# Designing a minibinder against transcription initiation factor IIB

The target is transcription initiation factor IIB from Nitrososphaerota, possibly a single domain of it: MHNLRKWQQRVRVSSPRERRLANVLTKIGEACNSLSLTKNVLETASMIYRNLDDKMDVKGKSVASISAATIYMACKQCDVVRSLNEICQGLCAQKEVKAKVKLAARYYRTMVMEMGNFTAPIVTMDKYISKIANLSKTDVRVERLALEIAEKTKNNSIADGKAPNGIAAAYLYVASVLLGQNVLQRDVSSIAGVTEVTIRNRCKEILTSYQLKVTLRPTLAKI

The starting binder is: ERRRRFDELFDRFAAAVRRARREGPSDPDLLARFIAAALYFPFFASDYSEKERRELAREFLRQISRQFERGGYALPDVEIFPR

Predicted complex (target, then binder):
């Protein structure tokens, strides 16, 4: 009776390839955090490695050196200046750094040849805003206004080092208030993966950094 | 005293919104100022409890929403200035 049910609850066993992918992605995450690299670099590196895993056999390559090469390529795509030596120092023991750098440099040259002109998609603030608005079924007018506000404020550092979903939700909240709505009464916090308090703090930062002048234009709707 | 001052400010904005509702959108600049107050009050009126701020913000938003749902206004223009 209970033996058949026990077998039905077995967890799927990861393949060696899936385990390697997870290991490298974990190393990339740990190294990016240790090196204080932006989330954009982390996400770019993750996408580069997934694409590489599809295009070439990475079995038998050093996890530390392939992770370093991947992070190095991501830094170049994100206009972040970091050397392979700096990156390897975040990935391995000091005595191994020289050997791992040499190997990472070789891997990087191979990756450039195999990937050609591959560029990981850059996820912009407008894509975060539109995704959250669509999933939360937010008024299209609110979405449009949030995109406009985000565009007019894009040349500042409010979003630096912060989760882009929280800032996107904050733009949506500010825009919703301008139309007499409150998008925080929807599932926006859950969809954005941040707390309501976080979203309110991002809103306070926007309102502290900028003064907004709102101009209403009457229509001829009333005759 | 601070609560009394807010009640006076709120009544001034509410009275203007009620007049515009009866007569149509006769003062869009006043409504824009009301929208700006609704936006800033929840974050900068620290002497009020979170419950009080939410209740007052809800009433502000209800009044603003009525104006846009009645079709009296186009989508707002927003000018943005760095502090």
């Amino acid at each position: 009776m209970h033996n058949l049910r026990k077998w039905q609850q077995r967890v799927r066993v990861s393949s060696p390839r899936e385990r390697r992918l997870a290991n490298v992605l974990t190393k990339i995450g740990e190294a990016c955090n240790s090196l204080s690299l932006t989330k954009n670099v982390l996400e770019t590196a993750s996408m580069i490695y997934r694409n590489l895993d599809d295009k070439m056999d990475v079995k038998g390559k050093s996890v530390a050196s392939i992770s370093a090469a991947t992070i190095y390529m991501a830094c170049k795509q994100c206009d972040v200046v970091r050397s392979l030596n700096e990156i390897c120092q975040g990935l391995c023991a000091q005595k191994e750094v020289k050997a791992k750098v040499k190997l990472a440099a070789r891997y990087y040259r191979t990756m450039v040849m195999e990937m050609g002109n591959f560029t990981a998609p850059i996820v912009t603030m407008d894509k975060y805003i539109s995704k959250i608005a669509n999933l939360s079924k937010t008024d299209v007018r609110v979405e449009r206004l949030a995109l406009e506000i985000a565009e007019k404020t894009k040349n500042n550092s409010i979003a630096d080092g912060k989760a882009p979903n929280g800032i996107a939700a904050a733009y949506l909240y500010v825009a919703s208030v301008l139309l007499g709505q409150n998008v925080l009464q929807r599932d926006v916090s859950s969809i954005a993966g941040v707390t309501e308090v976080t979203i309110r703090n991002r809103c306070k930062e926007i309102l502290t950094s900028y003064q907004l002048k709102v101009t209403l234009r009457p229509t001829l709707a009333k005759i | 005293e601070r609560r009394r001052r807010f009640d006076e400010l709120f009544d001034r904005f509410a009275a203007a919104v009620r007049r515009a509702r009866r007569e149509g959108p006769s003062d869009p600049d006043l409504l824009a100022r009301f929208i700006a107050a609704a936006l800033y009050f929840p974050f900068f009126a620290s002497d009020y409890s979170e419950k009080e701020r939410r209740e007052l913000a809800r009433e502000f938003l209800r009044q603003i929403s009525r104006q846009f749902e009645r079709g009296g206004y186009a989508l707002p223009d927003v000018e943005i200035f760095p502090r």

Every structure and binding outcome here comes from prediction rather than measurement.

## The strand and the helices around it

The first trial is S65->H + Y73->W + E79->D + I80->A. Binder S65 touches target G180, Y73 rests on L216 and P218, E79 forms a salt bridge with K213, and I80 contacts I149, K152, T153 and Y210. After these mutations, does predicted binding go down?

No, it goes up, and this variant becomes the parent. H65 keeps target G180, W73 adds R217, D79 shifts its salt bridge to K152, and A80 retains K152 and Y210. The broader ring or smaller strand residues may fit better, but no mutation is isolated.

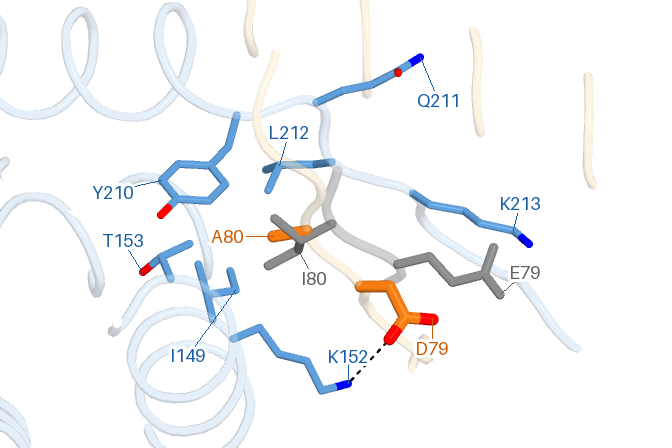
I80->A + E79->D near target I149, K152, Y210 and K213, with old side chains gray, new ones orange and target residues blue. In every panel, a dashed line is a polar contact in that particular model; a bond that most other predictions lack is treated as absent in the text.

Binder R54 has no steady target contact in the parent. Does R54->E leave predicted binding unchanged? Yes, about unchanged, and the parent stays. Glutamate finds no lasting partner either, which probably explains why reversing the charge matters little.

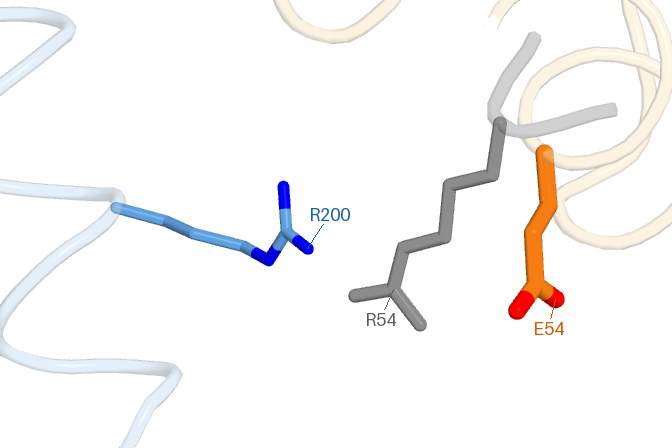
R54->E with target R200.

Binder loop residue L75 lies against target R141, L145 and L179. Does L75->F leave modelled binding intact? No, it impairs it severely. The ring reaches target R144 but loses L179 and a backbone hydrogen bond to R217, while binder I64 also leaves L179. Phenylalanine may be too bulky to sit as leucine does.

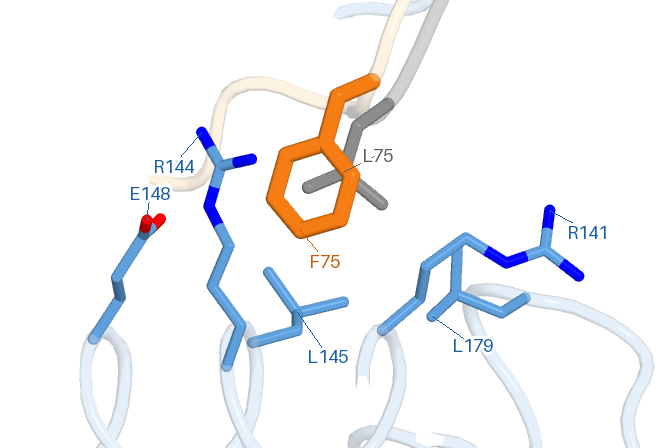
L75->F among target R141, R144, L145 and L179.

Binder A38 only grazes target V177. Does A38->V do anything to predicted binding at all? Yes, it weakens it greatly, leaving no reliable pose. A branched side chain may crowd this spot or strain the helix.

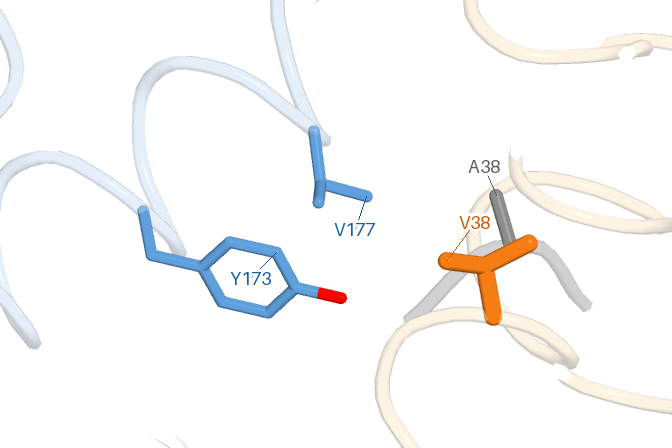
A38->V beside target Y173 and V177.

Binder P28, F68 and V78 touch target L216, L179 and I149 respectively, while E69 pairs with R141. Does P28->K + F68->T + E69->D + V78->A enhance predicted affinity over the parent? No, it is much diminished, and the placement becomes uncertain. Lost hydrophobic bulk is one plausible cause.

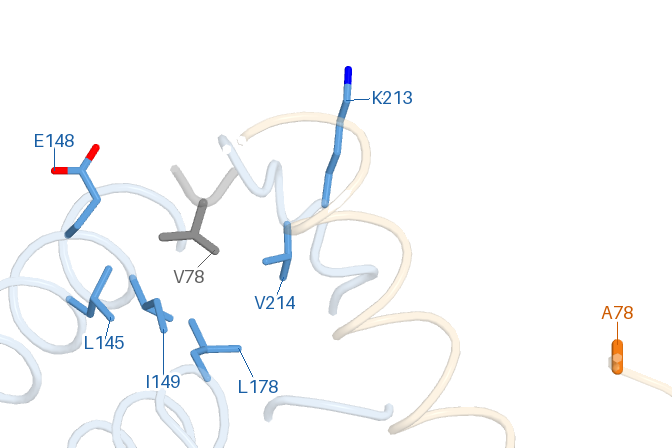
V78->A overlaid on the parent's pose, with target L145, I149, L178 and V214.

Next comes I35->R + F68->A + A74->E + D77->R. Binder I35 covers target L178 and L216, F68 meets L179, and A74 and D77 both engage R217. Does computed binding fall? Yes, steeply, and no trustworthy complex emerges. Placing charge against leucines and reversing a salt bridge could both contribute.

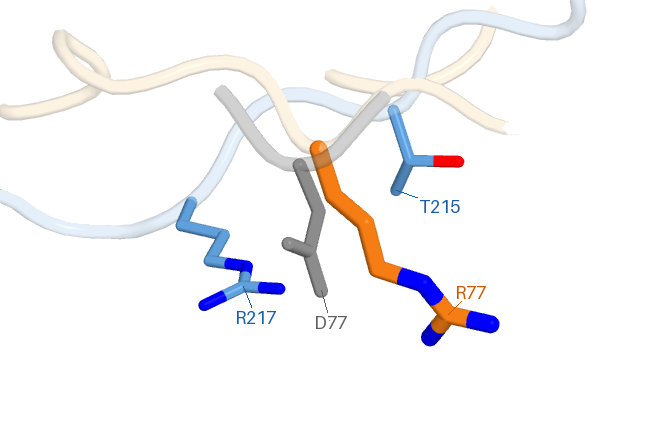
D77->R with target T215 and R217.

## The helical face and the strand's edge

Binder F68 leans on target L179. Does F68->M leave predicted binding unchanged? No, it goes down. Methionine contacts target L216 instead, and binder I64 loses L179 too. Despite new contacts elsewhere, the flexible chain seems to organize this hydrophobic cluster less well than the ring.

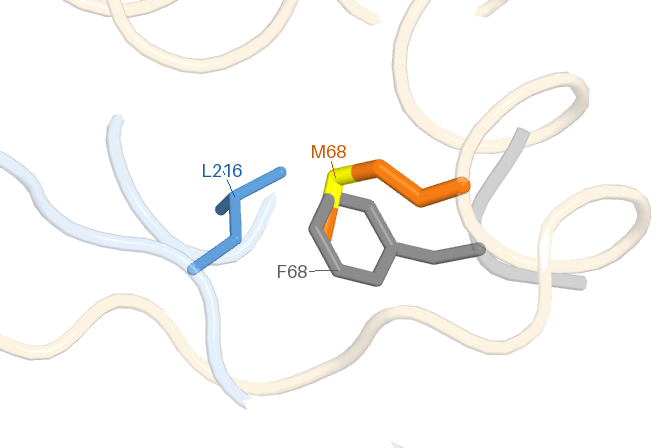
F68->M near target L216, with the parent overlaid on the variant's pose.

Binder F44 rests against target K204 and L207. Does F44->G leave expected binding intact? No, it is badly impaired, with no dependable docking. Glycine removes the aromatic surface and probably loosens the helix as well.

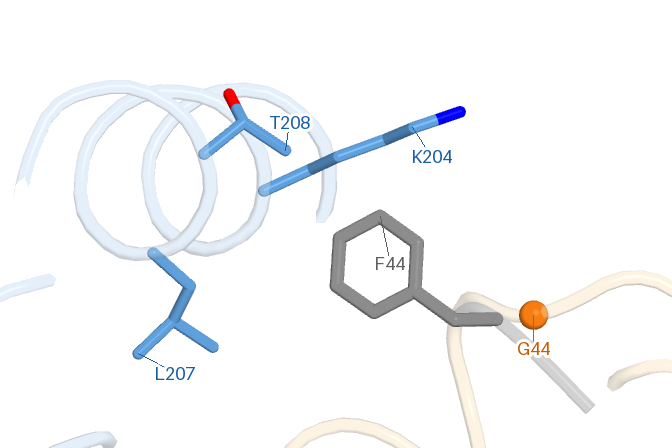
F44->G beside target K204, L207 and T208.

Consider G72->V + V78->W + A80->Y + R83->M. Binder G72 bonds to the backbone of target T219, V78 touches I149, A80 meets K152 and Y210, and R83 hydrogen-bonds to L207, S209 and Y210. Does this affect predicted binding at all? Yes, it weakens it sharply, and the pose is unresolved. Large rings may overfill the strand's sites, though the other mutations could matter too.

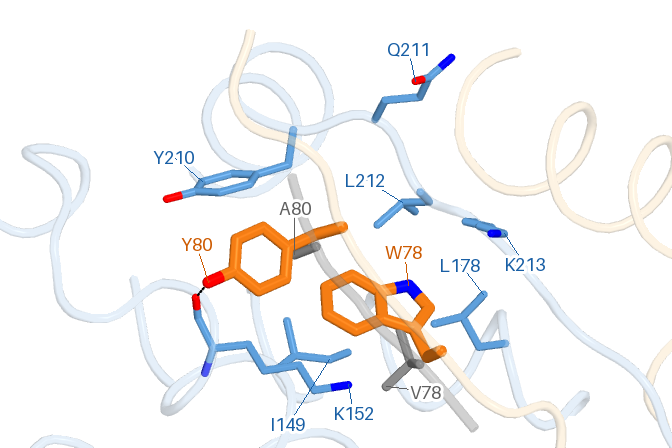
V78->W + A80->Y with target I149, K152, L178 and Y210.

Binder H65 sits against target G180. Does H65->V show higher predicted affinity than the parent? No, far lower, without a credible bound arrangement. Both serine and histidine are accommodated here, so valine's branching close to the helix backbone may be the difficulty.

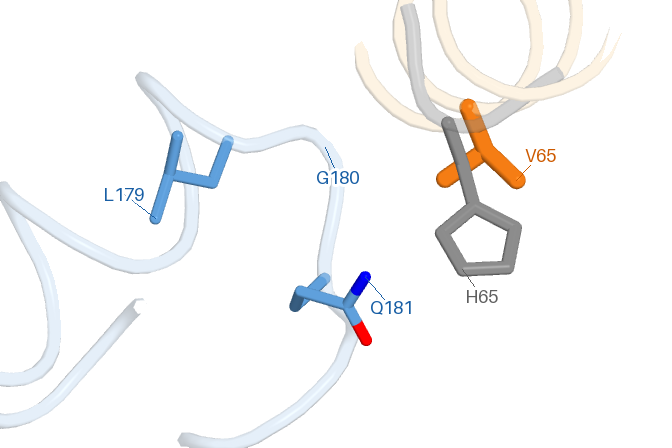
H65->V near target L179, G180 and Q181.

Binder P42, within a helix, just brushes target Y173. After P42->L, does modelled binding drop?

No, it rises, and this variant becomes the parent. L42 packs against target V177, while binder F44 gains T208 and H65 gains Q181. Leucine likely supplies useful hydrophobic surface, and it may steady the helix by providing the backbone hydrogen-bond donor that proline lacks.

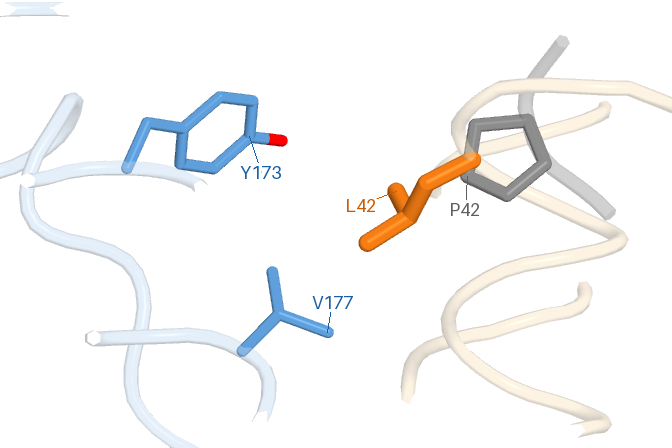
P42->L beside target Y173 and V177.

## The loop, the strand and their helical neighbours

Binder P76 touches target L179 and L216, D77 pairs with R217, V78 meets I149, and F81 lies on K213. Does P76->E + D77->R + V78->K + F81->N leave computed binding unchanged? No, it falls a long way, and the binder cannot be placed reliably. Charges probably suit the hydrophobic sites poorly, and R77 may repel target R217.

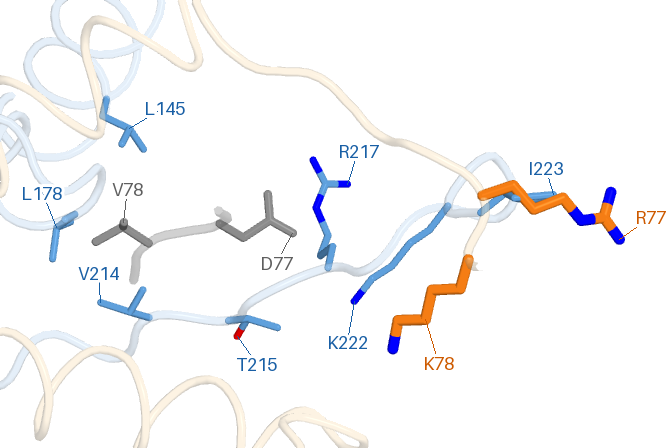
V78->K + D77->R overlaid on the parent's pose, with target L145, L178, T215 and R217.

Binder I64 contacts target L179 and G180, A74 meets R217, L75 spans R141, R144, L145 and L179, and P82 touches Y210. Does I64->T + A74->R + L75->I + P82->L leave predicted binding intact? No, it suffers heavily, and no convincing complex forms. Disturbed packing around target L179 is one possible explanation.

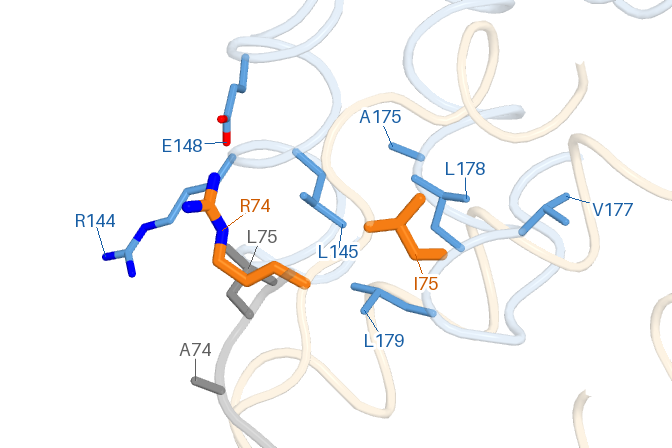
L75->I + A74->R overlaid on the parent's pose, with target R144, L145, E148 and L179.

Now take L39->A + A74->P + D77->N + D79->N. Binder L39 touches target V177, A74 bonds to R217's backbone, and D77 and D79 form salt bridges with R217 and K152. Does predicted binding change at all? Yes, it weakens drastically, leaving the pose in doubt. Proline cannot donate a backbone hydrogen bond, asparagine carries no charge, and alanine offers less packing, so several losses may combine.

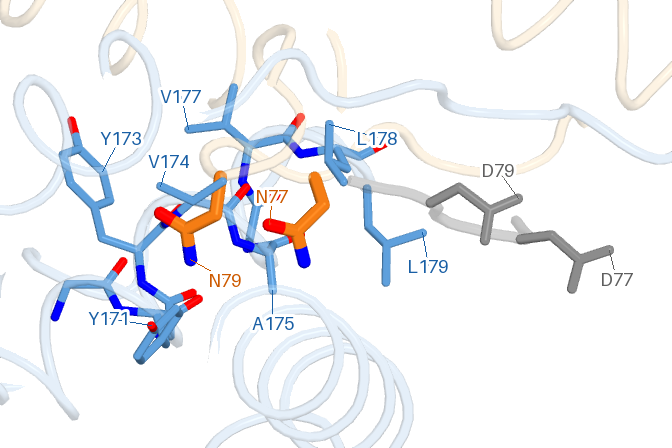
D77->N + D79->N overlaid on the parent's pose, with target Y173, V174, V177 and L178.

Binder L42 meets target V177, F43 nestles among Y173, R200, C203 and L207, I64 covers L179 and G180, and D77 pairs with R217. Does L42->A + F43->S + I64->Y + D77->E improve on the parent's expected affinity? No, it is greatly reduced, with no settled placement. Stripping two adjacent hydrophobic side chains from the helix may contribute.

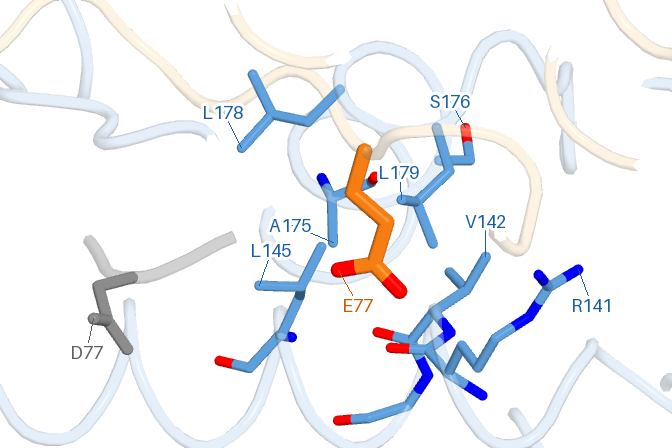
D77->E overlaid on the parent's pose, with target R141, L145, L178 and L179.

## The patch around target L216 and the binder's tail

Binder L31 contacts target L216, which A32 only skims, while L42 meets V177 and A74 meets R217. After L31->Q + A32->R + L42->I + A74->G, does predicted binding decline? Yes, by a wide margin, and the geometry is uncertain. Polar side chains beside target L216 and a floppier loop are possible causes.

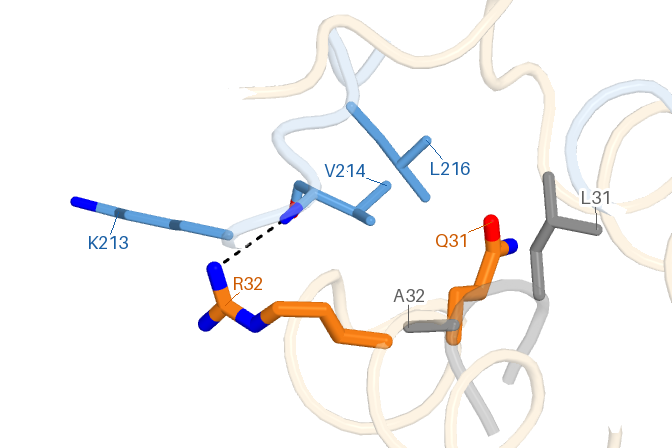
A32->R + L31->Q near target K213, V214 and L216.

Binder L31 and F68 touch target L216 and L179, E69 pairs with R141, and R83 hydrogen-bonds to the backbone from L207 to Y210. Does L31->V + F68->M + E69->Q + R83->L leave modelled binding unchanged? No, it plunges, and no pose is well supported. F68->M is already unfavorable alone in an earlier parent, and lost polar contacts may add to the cost.

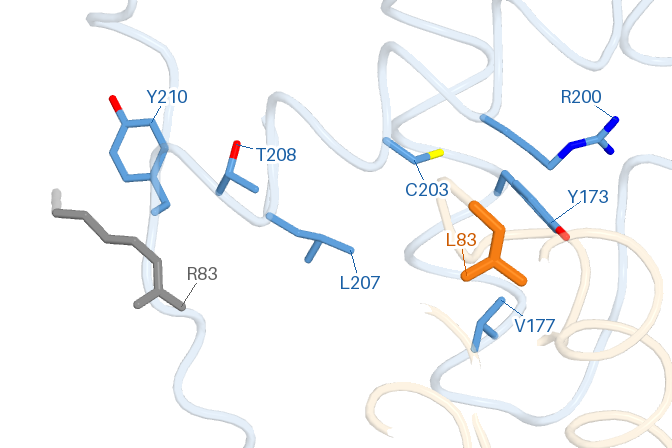
R83->L overlaid on the parent's pose, with target L207, T208 and Y210.

Binder S26 has no steady partner, I64 touches target L179 and G180, P82 meets Y210, and R83 engages L207 through Q211. Does S26->F + I64->L + P82->K + R83->L leave predicted binding intact?

No, it is strongly impaired, and the pose shifts. Neither F26 nor L64 holds a target contact, and H65 loses G180 and Q181. K82 keeps target Y210, while L83 keeps its S209 backbone bond but loses the other hydrogen bonds. Both helix and tail appear less well anchored.

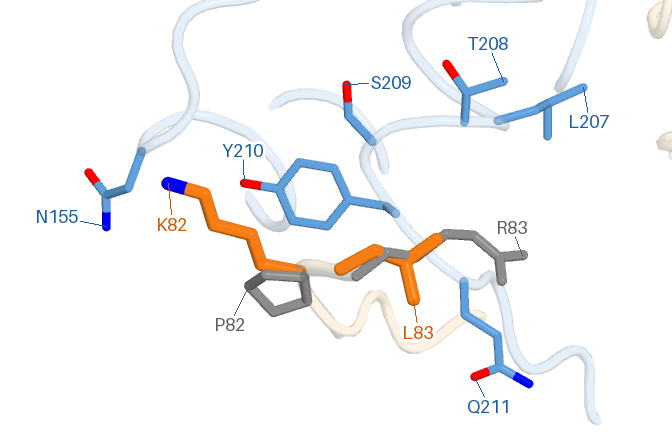
R83->L + P82->K with target L207, T208, S209, Y210 and Q211.

## The whole interface

The best design carries P42->L + S65->H + Y73->W + E79->D + I80->A and is predicted to bind far better than the start: ERRRRFDELFDRFAAAVRRARREGPSDPDLLARFIAAALYFLFFASDYSEKERRELAREFLRQIHRQFERGGWALPDVDAFPR

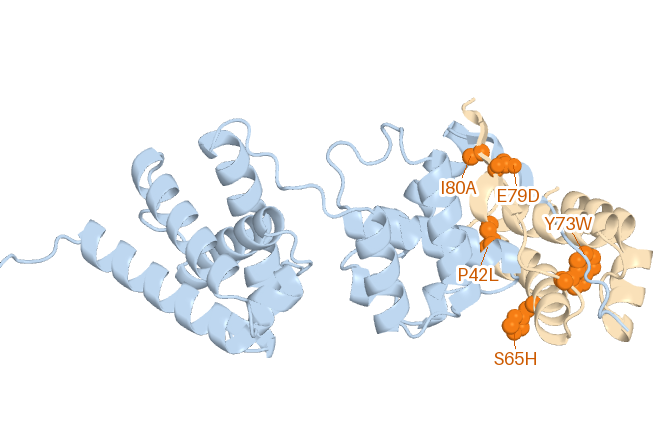
The final complex, with the target pale blue, the binder pale orange and side chains that differ from the start as orange spheres.

The predictions favor a hydrophobic helical face against target V177, L179 and L207. Single mutations support binder leucine at 42, phenylalanine at 44 and 68, alanine over valine at 38, and histidine over valine at 65, along with leucine at 75 in the loop. Binder L31, I35, L39, F43 and I64 complete this surface, though they are tested only in combinations.

The favored models also pair the binder's loop and strand with the target backbone between S209 and T219. They keep W73 against target L216 to P218, compact residues at 78 and 80, acids at 77 and 79 facing target R217 and K152, and arginine at 83. The combined trials, which cannot assign individual blame, suggest avoiding charge on hydrophobic patches, bulky rings at 78 and 80, and proline where the backbone must donate a hydrogen bond.